The target is the ribonuclease VapC from Gammaproteobacteria.

Target sequence: MFYIDTSFIAPLFINEATSDKVAAALALIPPEQLALSLWTKTEFYSLTARRVRMRELEPHMAKQLLIAFEQLLKESCRLLVPGASDFHLAAQFIQDFESGLRAGDALHLAIMQNHACETLFTLDKGMAEAAKKLGLLVST

Starting nanobody, numbered sequentially along the chain: DVQLVESGGGLVQPGGSLRLSCAASESISRGLMMAWYRQGPGEQRELVAVIIMETVTDYADSVKGRFTISRDNAKNMVYLLMSNLRPEDTAVYYCNRYESSPWGQGTQVTVSS

Backbone model:
């Protein structure tokens, strides 16, 4: 399975310079092989709320965007549910003090590893570097 | 990158109908919010309709119940079906990603008795 983090999924819904690239990459992945997590959902909601606070997105349009995002989660991917073991593993990853790995990124990598996802799709260079050090495959 | 070209405008009588088309040069993510805007004479450009994931739509109050936005991902097309047209619908209509630039040439719709 291919694990997609928030940085890679967000441009599908929010127009950015990377939007066309990520759309093309994800179009090649069958829905049954595409994995997101409840942590991705939390971060996407947070990102959307921040854009509203920064007056970059009108509140009504933010509600419509979240409805569409929920439809993708329901219909177009496997939704991974984090458990206590994911949080424990994330804490272990952070104990590599030279990694610079932030808590949210560590949780993505832990969920990915504990749910046997073989490839990470991310636009976050720090997460990509940490994943490679863990022996995980990284695409993008 | 992706080019968007509007077409289907024209002169129509009040109460008439018109279907606008927006052709994309390549596939656009179904998650990206696609929109129709319009700009009347001496007016600011305004949002008319939005579509996400083929099923999530929203409309300006002035066009609710008269206009229908749709998209056909297999053909890389976005449509605006306009019914019961009024003189105040006279404008250049633009298709774009929501709150994105640059803008295309648009397509002129003129509603005149």
């Amino acid at each position: 399975m291919f694990y997609i983090d928030t940085s890679f999924i967000a441009p599908l819904f929010i127009n950015e310079a990377t939007s066309d690239k990520v759309a093309a990459a994800l179009a090649l992945i069958p829905p049954e092989q595409l994995a997101l997590s409840l942590w991705t959902k939390t971060e996407f909601y947070s990102l959307t709320a921040r854009r509203v606070r920064m007056r970059e997105l009108e509140p009504h349009m933010a509600k419509q965007l979240l409805i569409a995002f929920e439809q993708l989660l329901k219909e177009s991917c496997r939704l991974l549910v984090p458990g206590a073991s994911d949080f424990h593993l994330a804490a272990q990853f952070i104990q590599d003090f030279e990694s610079g790995l932030r808590a949210g990124d560590a949780l993505h990598l832990a969920i990915m590893q504990n749910h046997a996802c073989e490839t990470l799709f991310t636009l976050d260079k720090g997460m990509a570097e940490a994943a490679k050090k863990l022996g995980l495959l990284v695409s993008t | 990158d992706v080019q968007l070209v509007e077409s289907g405008g024209g002169l129509v009588q009040p109460g008439g109908s018109l279907r606008l088309s927006c052709a994309a040069s390549e596939s656009i993510s179904r998650g990206l919010m696609m929109a129709w805007y319009r700009q009347g004479p001496g007016e600011q450009r305004e949002l008319v309709a939005v579509i996400i994931m083929e099923t999530v739509t929203d409309y300006a109050d002035s066009v609710k119940g008269r206009f229908t936005i749709s998209r056909d991902n297999a053909k890389n097309m976005v449509y605006l079906l306009m019914s019961n047209l009024r003189p105040e619908d006279t404008a250049v209509y633009y298709c774009n990603r929501y709150e994105s630039s640059p803008w295309g040439q648009g397509t002129q719709v003129t509603v005149s008795s």

The structures and binding outcomes described here are all predictions, with no experimental measurement behind them.

## Round 1: Positions 31, 57 and 58

The nanobody mutations G31R, T57I and D58N send computed binding sharply down, so the starting design remains the template. In that design, binder Asp58 rests against target His60 and hydrogen-bonds to it, while binder Gly31 and Thr57 only graze the surface. The variant cannot be placed reliably, leaving each mutation's share of the loss unknown.

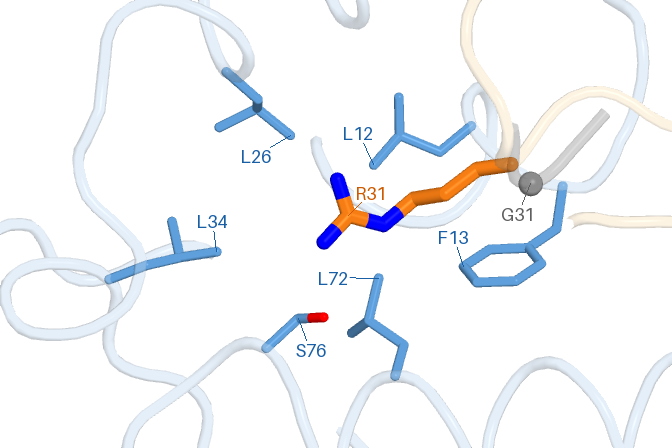
G31R overlaid on the template's pose, with the old residue gray, the new one orange, and target residues including Leu12 and Phe13 blue. These views use one predicted model apiece and draw its polar contacts as dashes; the text follows the consensus of the predictions, so the two can differ.

## Round 2: Positions 31, 32, 53 and 100

Combining G31F, L32A, M53G and S100G gives a far poorer predicted binder. In the template, binder Leu32 lies along target Leu12 to Asn15, binder Met53 meets target Ala68, Gln71 and Leu72, and binder Ser100 hydrogen-bonds to target Asn15. Trimming all three may remove too much contact, although no dependable pose is available to confirm it.

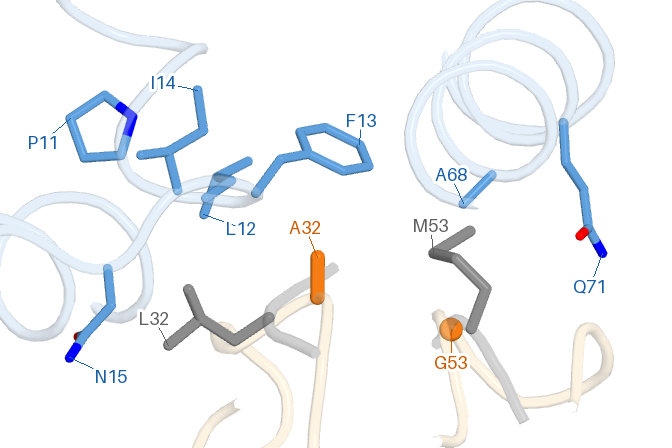
L32A and M53G overlaid on the template's pose, with target Pro11 to Asn15, Ala68 and Gln71.

## Round 3: Position 97

R97K alone is expected to help, and the variant becomes the template. Binder Arg97, in CDR3, forms a salt bridge with target Asp20, whereas the lysine only brushes target Asn15. Some packing is lost elsewhere, and binder Glu26 approaches the similarly charged target Asp20. These contacts do not explain the gain.

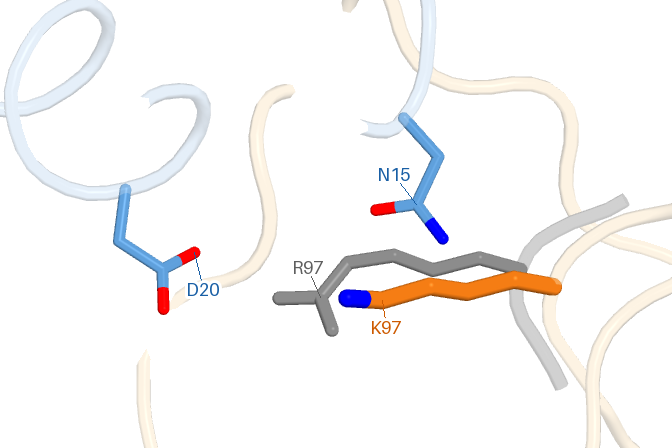
R97K beside target Asn15 and Asp20.

## Round 4: Positions 31, 56 and 58

With G31A, V56L and D58N, computed binding falls steeply, and no reliable pose emerges. In the template, binder Val56 sits against target Gln64, Ile67 and Ala68. Leucine may fit that helical surface less well, and asparagine removes the binder's negative charge beside target His60, but neither effect is isolated.

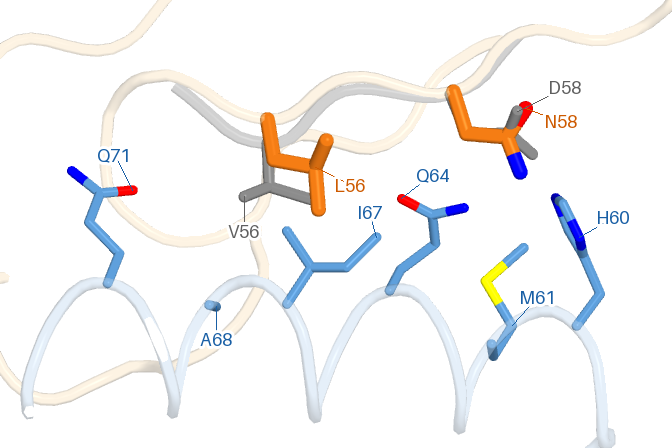
V56L and D58N overlaid on the template's pose, near target His60, Gln64, Ile67 and Ala68.

## Round 5: Positions 27, 31 and 56

S27K, G31V and V56L together are expected to hurt badly. Binder Ser27 and Gly31 make only glancing contacts in the template, so Val56 is the one well-packed residue replaced. That casts suspicion on the leucine again, but the binding geometry is uncertain, and both variants carrying it also lose the flexible glycine.

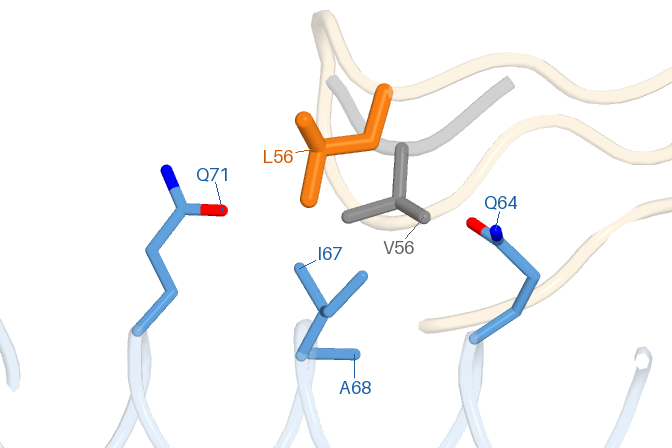
V56L with target Gln64, Ile67, Ala68 and Gln71.

## Round 6: Positions 50, 55 and 58

A much poorer predicted binder results from V50I, T55V and D58S. In the template's CDR2, Val50 contacts target Met61, while binder Thr55 and Asp58 hydrogen-bond to target Gln71 and His60, respectively. Valine lacks threonine's hydroxyl and serine is shorter than aspartate, so lost polar contacts are a plausible cause, though the variant has no trustworthy pose.

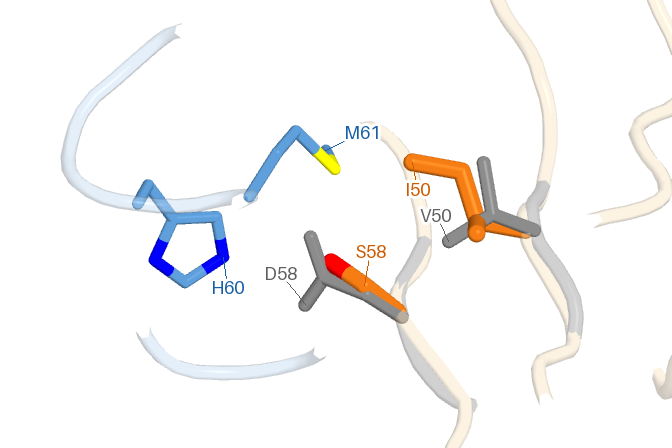
D58S and V50I overlaid on the template's pose, with target His60 and Met61.

## Round 7: Position 55

On its own, T55Y lowers computed binding greatly and is not kept. The binder's threonine hydrogen-bonds to target Gln71; tyrosine instead leans on that residue and bonds to target Ser76. The exchange appears unfavorable in this template, although the contacts hardly account for so large a drop.

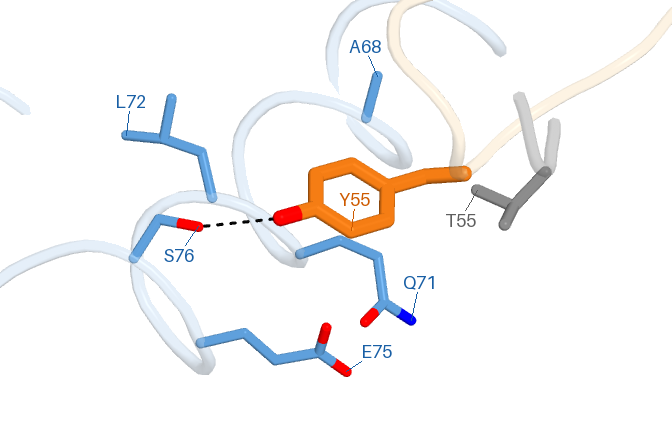
T55Y among target Ala68, Gln71, Leu72, Glu75 and Ser76.

## Round 8: Positions 30, 32, 57 and 97

Computed binding goes up with R30M, L32G, T57S and the reversion K97R, and all four enter the template. The nanobody shifts on the target. Binder Gly32 retains the main-chain hydrogen bond to target Leu12 without leucine's packing, binder Ser57 gains a backbone hydrogen bond to target Gln64, and binder Met30 makes only light contact.

Target Asp20 recovers its salt bridge with binder Arg97, gains a backbone hydrogen bond from binder Gly31, and no longer lies near binder Glu26. Better accommodation of this acidic residue may contribute, but no single mutation can be credited.

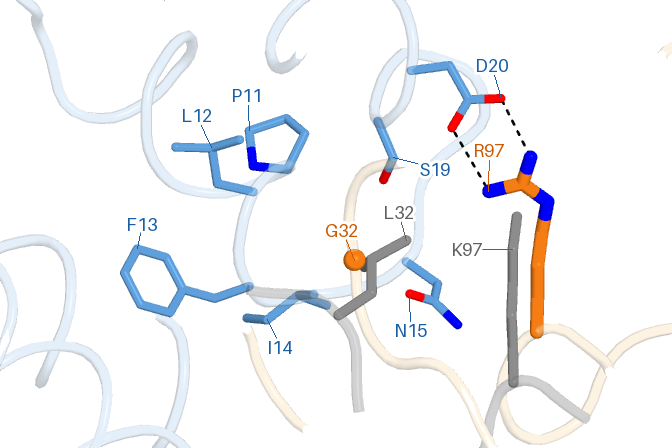
L32G and K97R with target Pro11 to Asn15, Ser19 and Asp20.

## Round 9: Positions 31, 55 and 99

G31M, T55Y and E99Q yield a better predicted binder, which takes over as the template. The pose moves again. Binder Tyr55 now lies against target Ala68, Gln71 and Leu72 while hydrogen-bonding to target Ser76. Binder Gln99 bonds to target Arg51 and the backbone of target Glu56, where glutamate had no consistent partner. Binder Met31 scarcely touches the target, but binder Met30 gains packing on target Leu12, and framework Val2 engages target Asp20.

The tyrosine that hurts in round 7 thus belongs to an improved design here. The altered pose may give its ring a broader seat, or the accompanying mutations may supply the gain.

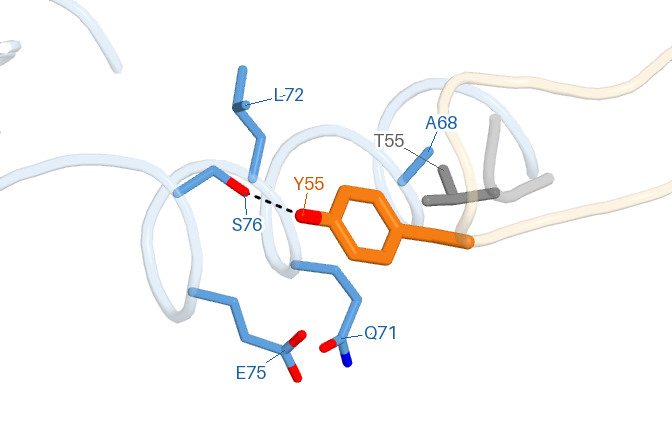
T55Y with target Ala68, Gln71, Leu72, Glu75 and Ser76.

## Round 10: Positions 32, 58 and 100

Introducing G32I, D58W and S100Q is expected to hurt severely. All three enlarge binder residues that form hydrogen bonds in the template, to target Leu12, His60 and Asn15, respectively. The added bulk could disturb these close approaches, but the variant's placement is too uncertain to tell.

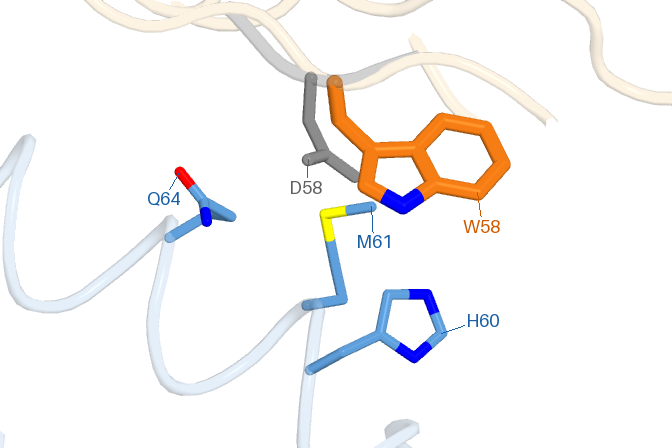
D58W near target His60, Met61 and Gln64.

## Round 11: Positions 30, 55, 98 and 100

Computed binding drops far below the template's with M30R, Y55F, Y98R and S100N, and no convincing pose is found. Binder Met30 normally covers target Leu12, Ala23, Leu26 and Ala27, and binder Tyr98 touches target Met61. Charged arginines probably suit these nonpolar contacts poorly, while phenylalanine lacks the hydroxyl needed to bond with target Ser76.

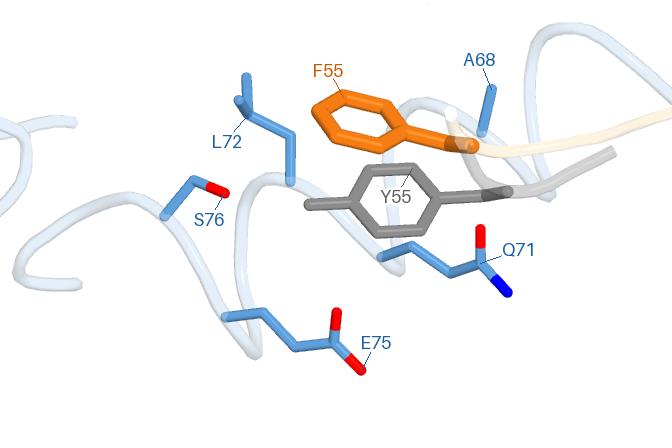
Y55F beside target Ala68, Gln71, Leu72 and Ser76.

## Round 12: Positions 29, 32, 52 and 97

The variant carrying S29A, G32E, I52G and R97N is a far poorer predicted binder. It removes the side chain of binder Ile52, which spans target Phe13, Gln64, Leu65 and Ala68, and the positive charge paired with target Asp20. Either loss could matter, as could the new glutamate; without a reliable pose, these remain inferences.

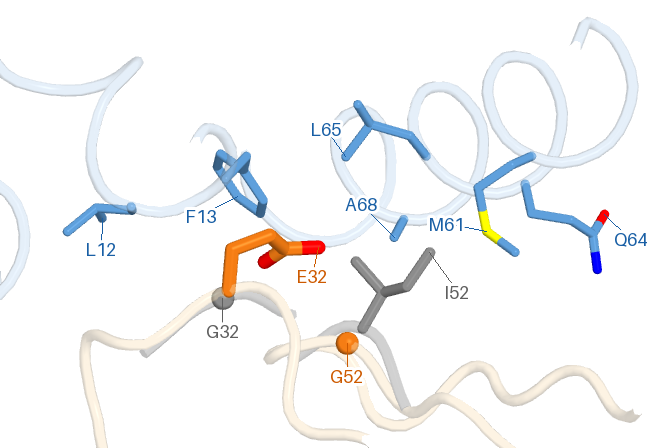
I52G and G32E overlaid on the template's pose, near target Leu12, Phe13, Gln64, Leu65 and Ala68.

## Round 13: Positions 29, 32, 55 and 57

S29F, G32A, Y55T and S57T bring computed binding down markedly. Binder Thr55 regains its hydrogen bond to target Gln71 but gives up tyrosine's packing and its bond to target Ser76. Binder Ala32 loses the main-chain bond to target Leu12, binder Val2 leaves target Asp20, and binder Phe29 finds no stable partner. The loss may therefore be spread over several sites.

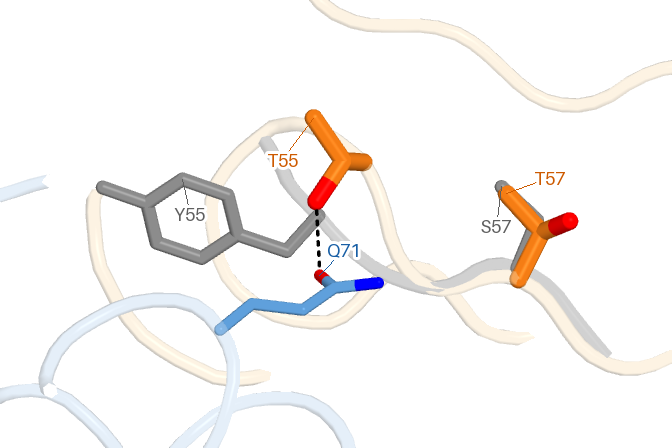
Y55T and S57T with target Gln71, the template overlaid on the variant's pose.

## Round 14: Position 97

R97L is expected to hurt, and the template keeps its arginine. That side chain contacts target Ser19 and pairs with target Asp20, whereas leucine settles against target Asn15. Binder Val2 also loses its packing on target Asp20. Since lysine is favorable in round 3 without a salt bridge, positive charge may matter more than the bridge itself, although the templates differ.

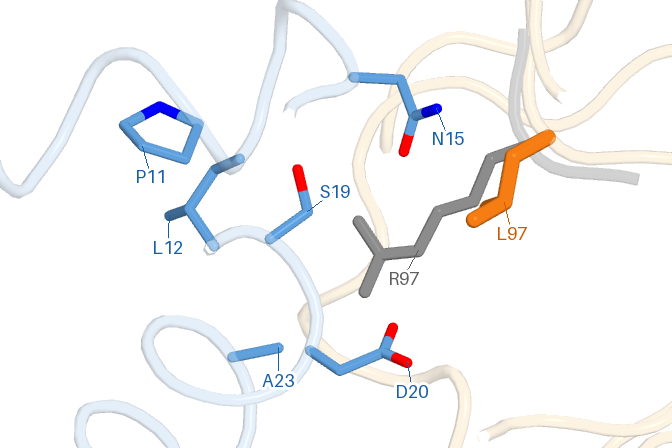
R97L with target residues including Asn15, Ser19 and Asp20.

## Round 15: Positions 27, 29 and 32

Together, S27E, S29F and G32R make a much poorer predicted binder. Binder Arg32 forms a salt bridge with target Asp20 and a hydrogen bond to target Asn15, but the main-chain bond to target Leu12 disappears. Binder Val2 and Met30 lose their hold on target Asp20 and Leu12, respectively, and binder Glu27 and Phe29 make no lasting contact. The new interactions apparently fail to compensate for those displaced.

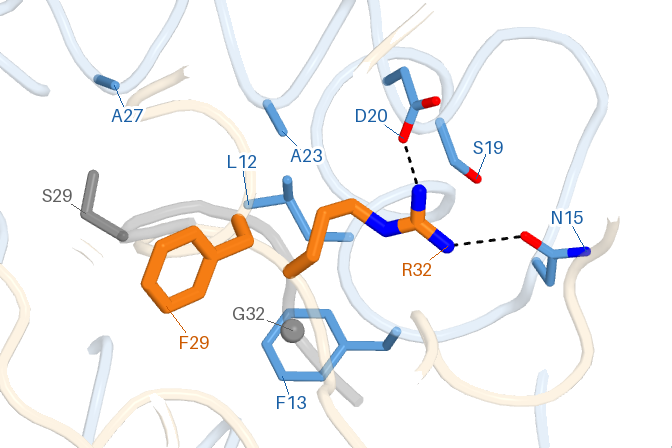
G32R and S29F with target residues including Leu12, Asn15, Asp20 and Ala27.

## What the predictions favor

The best design is the template from round 9, a far better predicted binder than the start, with a confidently modelled interface. It carries R30M, G31M, L32G, T55Y, T57S and E99Q.

Final sequence: DVQLVESGGGLVQPGGSLRLSCAASESISMMGMMAWYRQGPGEQRELVAVIIMEYVSDYADSVKGRFTISRDNAKNMVYLLMSNLRPEDTAVYYCNRYQSSPWGQGTQVTVSS

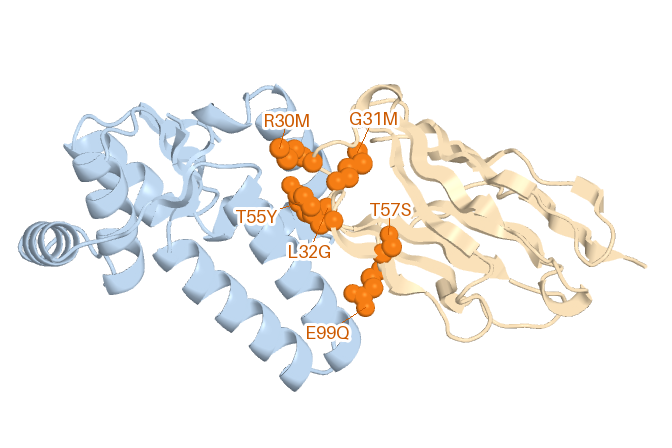
The final complex, with the target pale blue, the binder pale orange and side chains that differ from the start as orange spheres.

The predictions favor hydrophobic binder side chains over the target's helices. Met30 covers target Leu12, Ala23, Leu26 and Ala27. Binder Met33, Val50, Ile52, Met53, Val56 and Tyr98 cover target Phe13 and the helix face from Met61 to Ala68. Tyrosine at binder position 55 extends this surface toward target Leu72 and Ser76, but appears favorable only alongside the other retained mutations.

Polar contacts complete the modelled interface. The favored binder offers a positive residue at 97 and the Val2 backbone to target Asp20, aspartate at 58 to target His60, glutamine at 99 to target Arg51 and Glu56, and serine at 100 to target Asn15. Its Gly32 pairs with the main chain of target Leu12.

The predictions disfavor leucine at binder position 97. They also disfavor every tested combination that replaces binder Asp58, enlarges Val56 or Gly32, or strips the side chain from Ile52 or Met53, although none of those mutations is tested alone.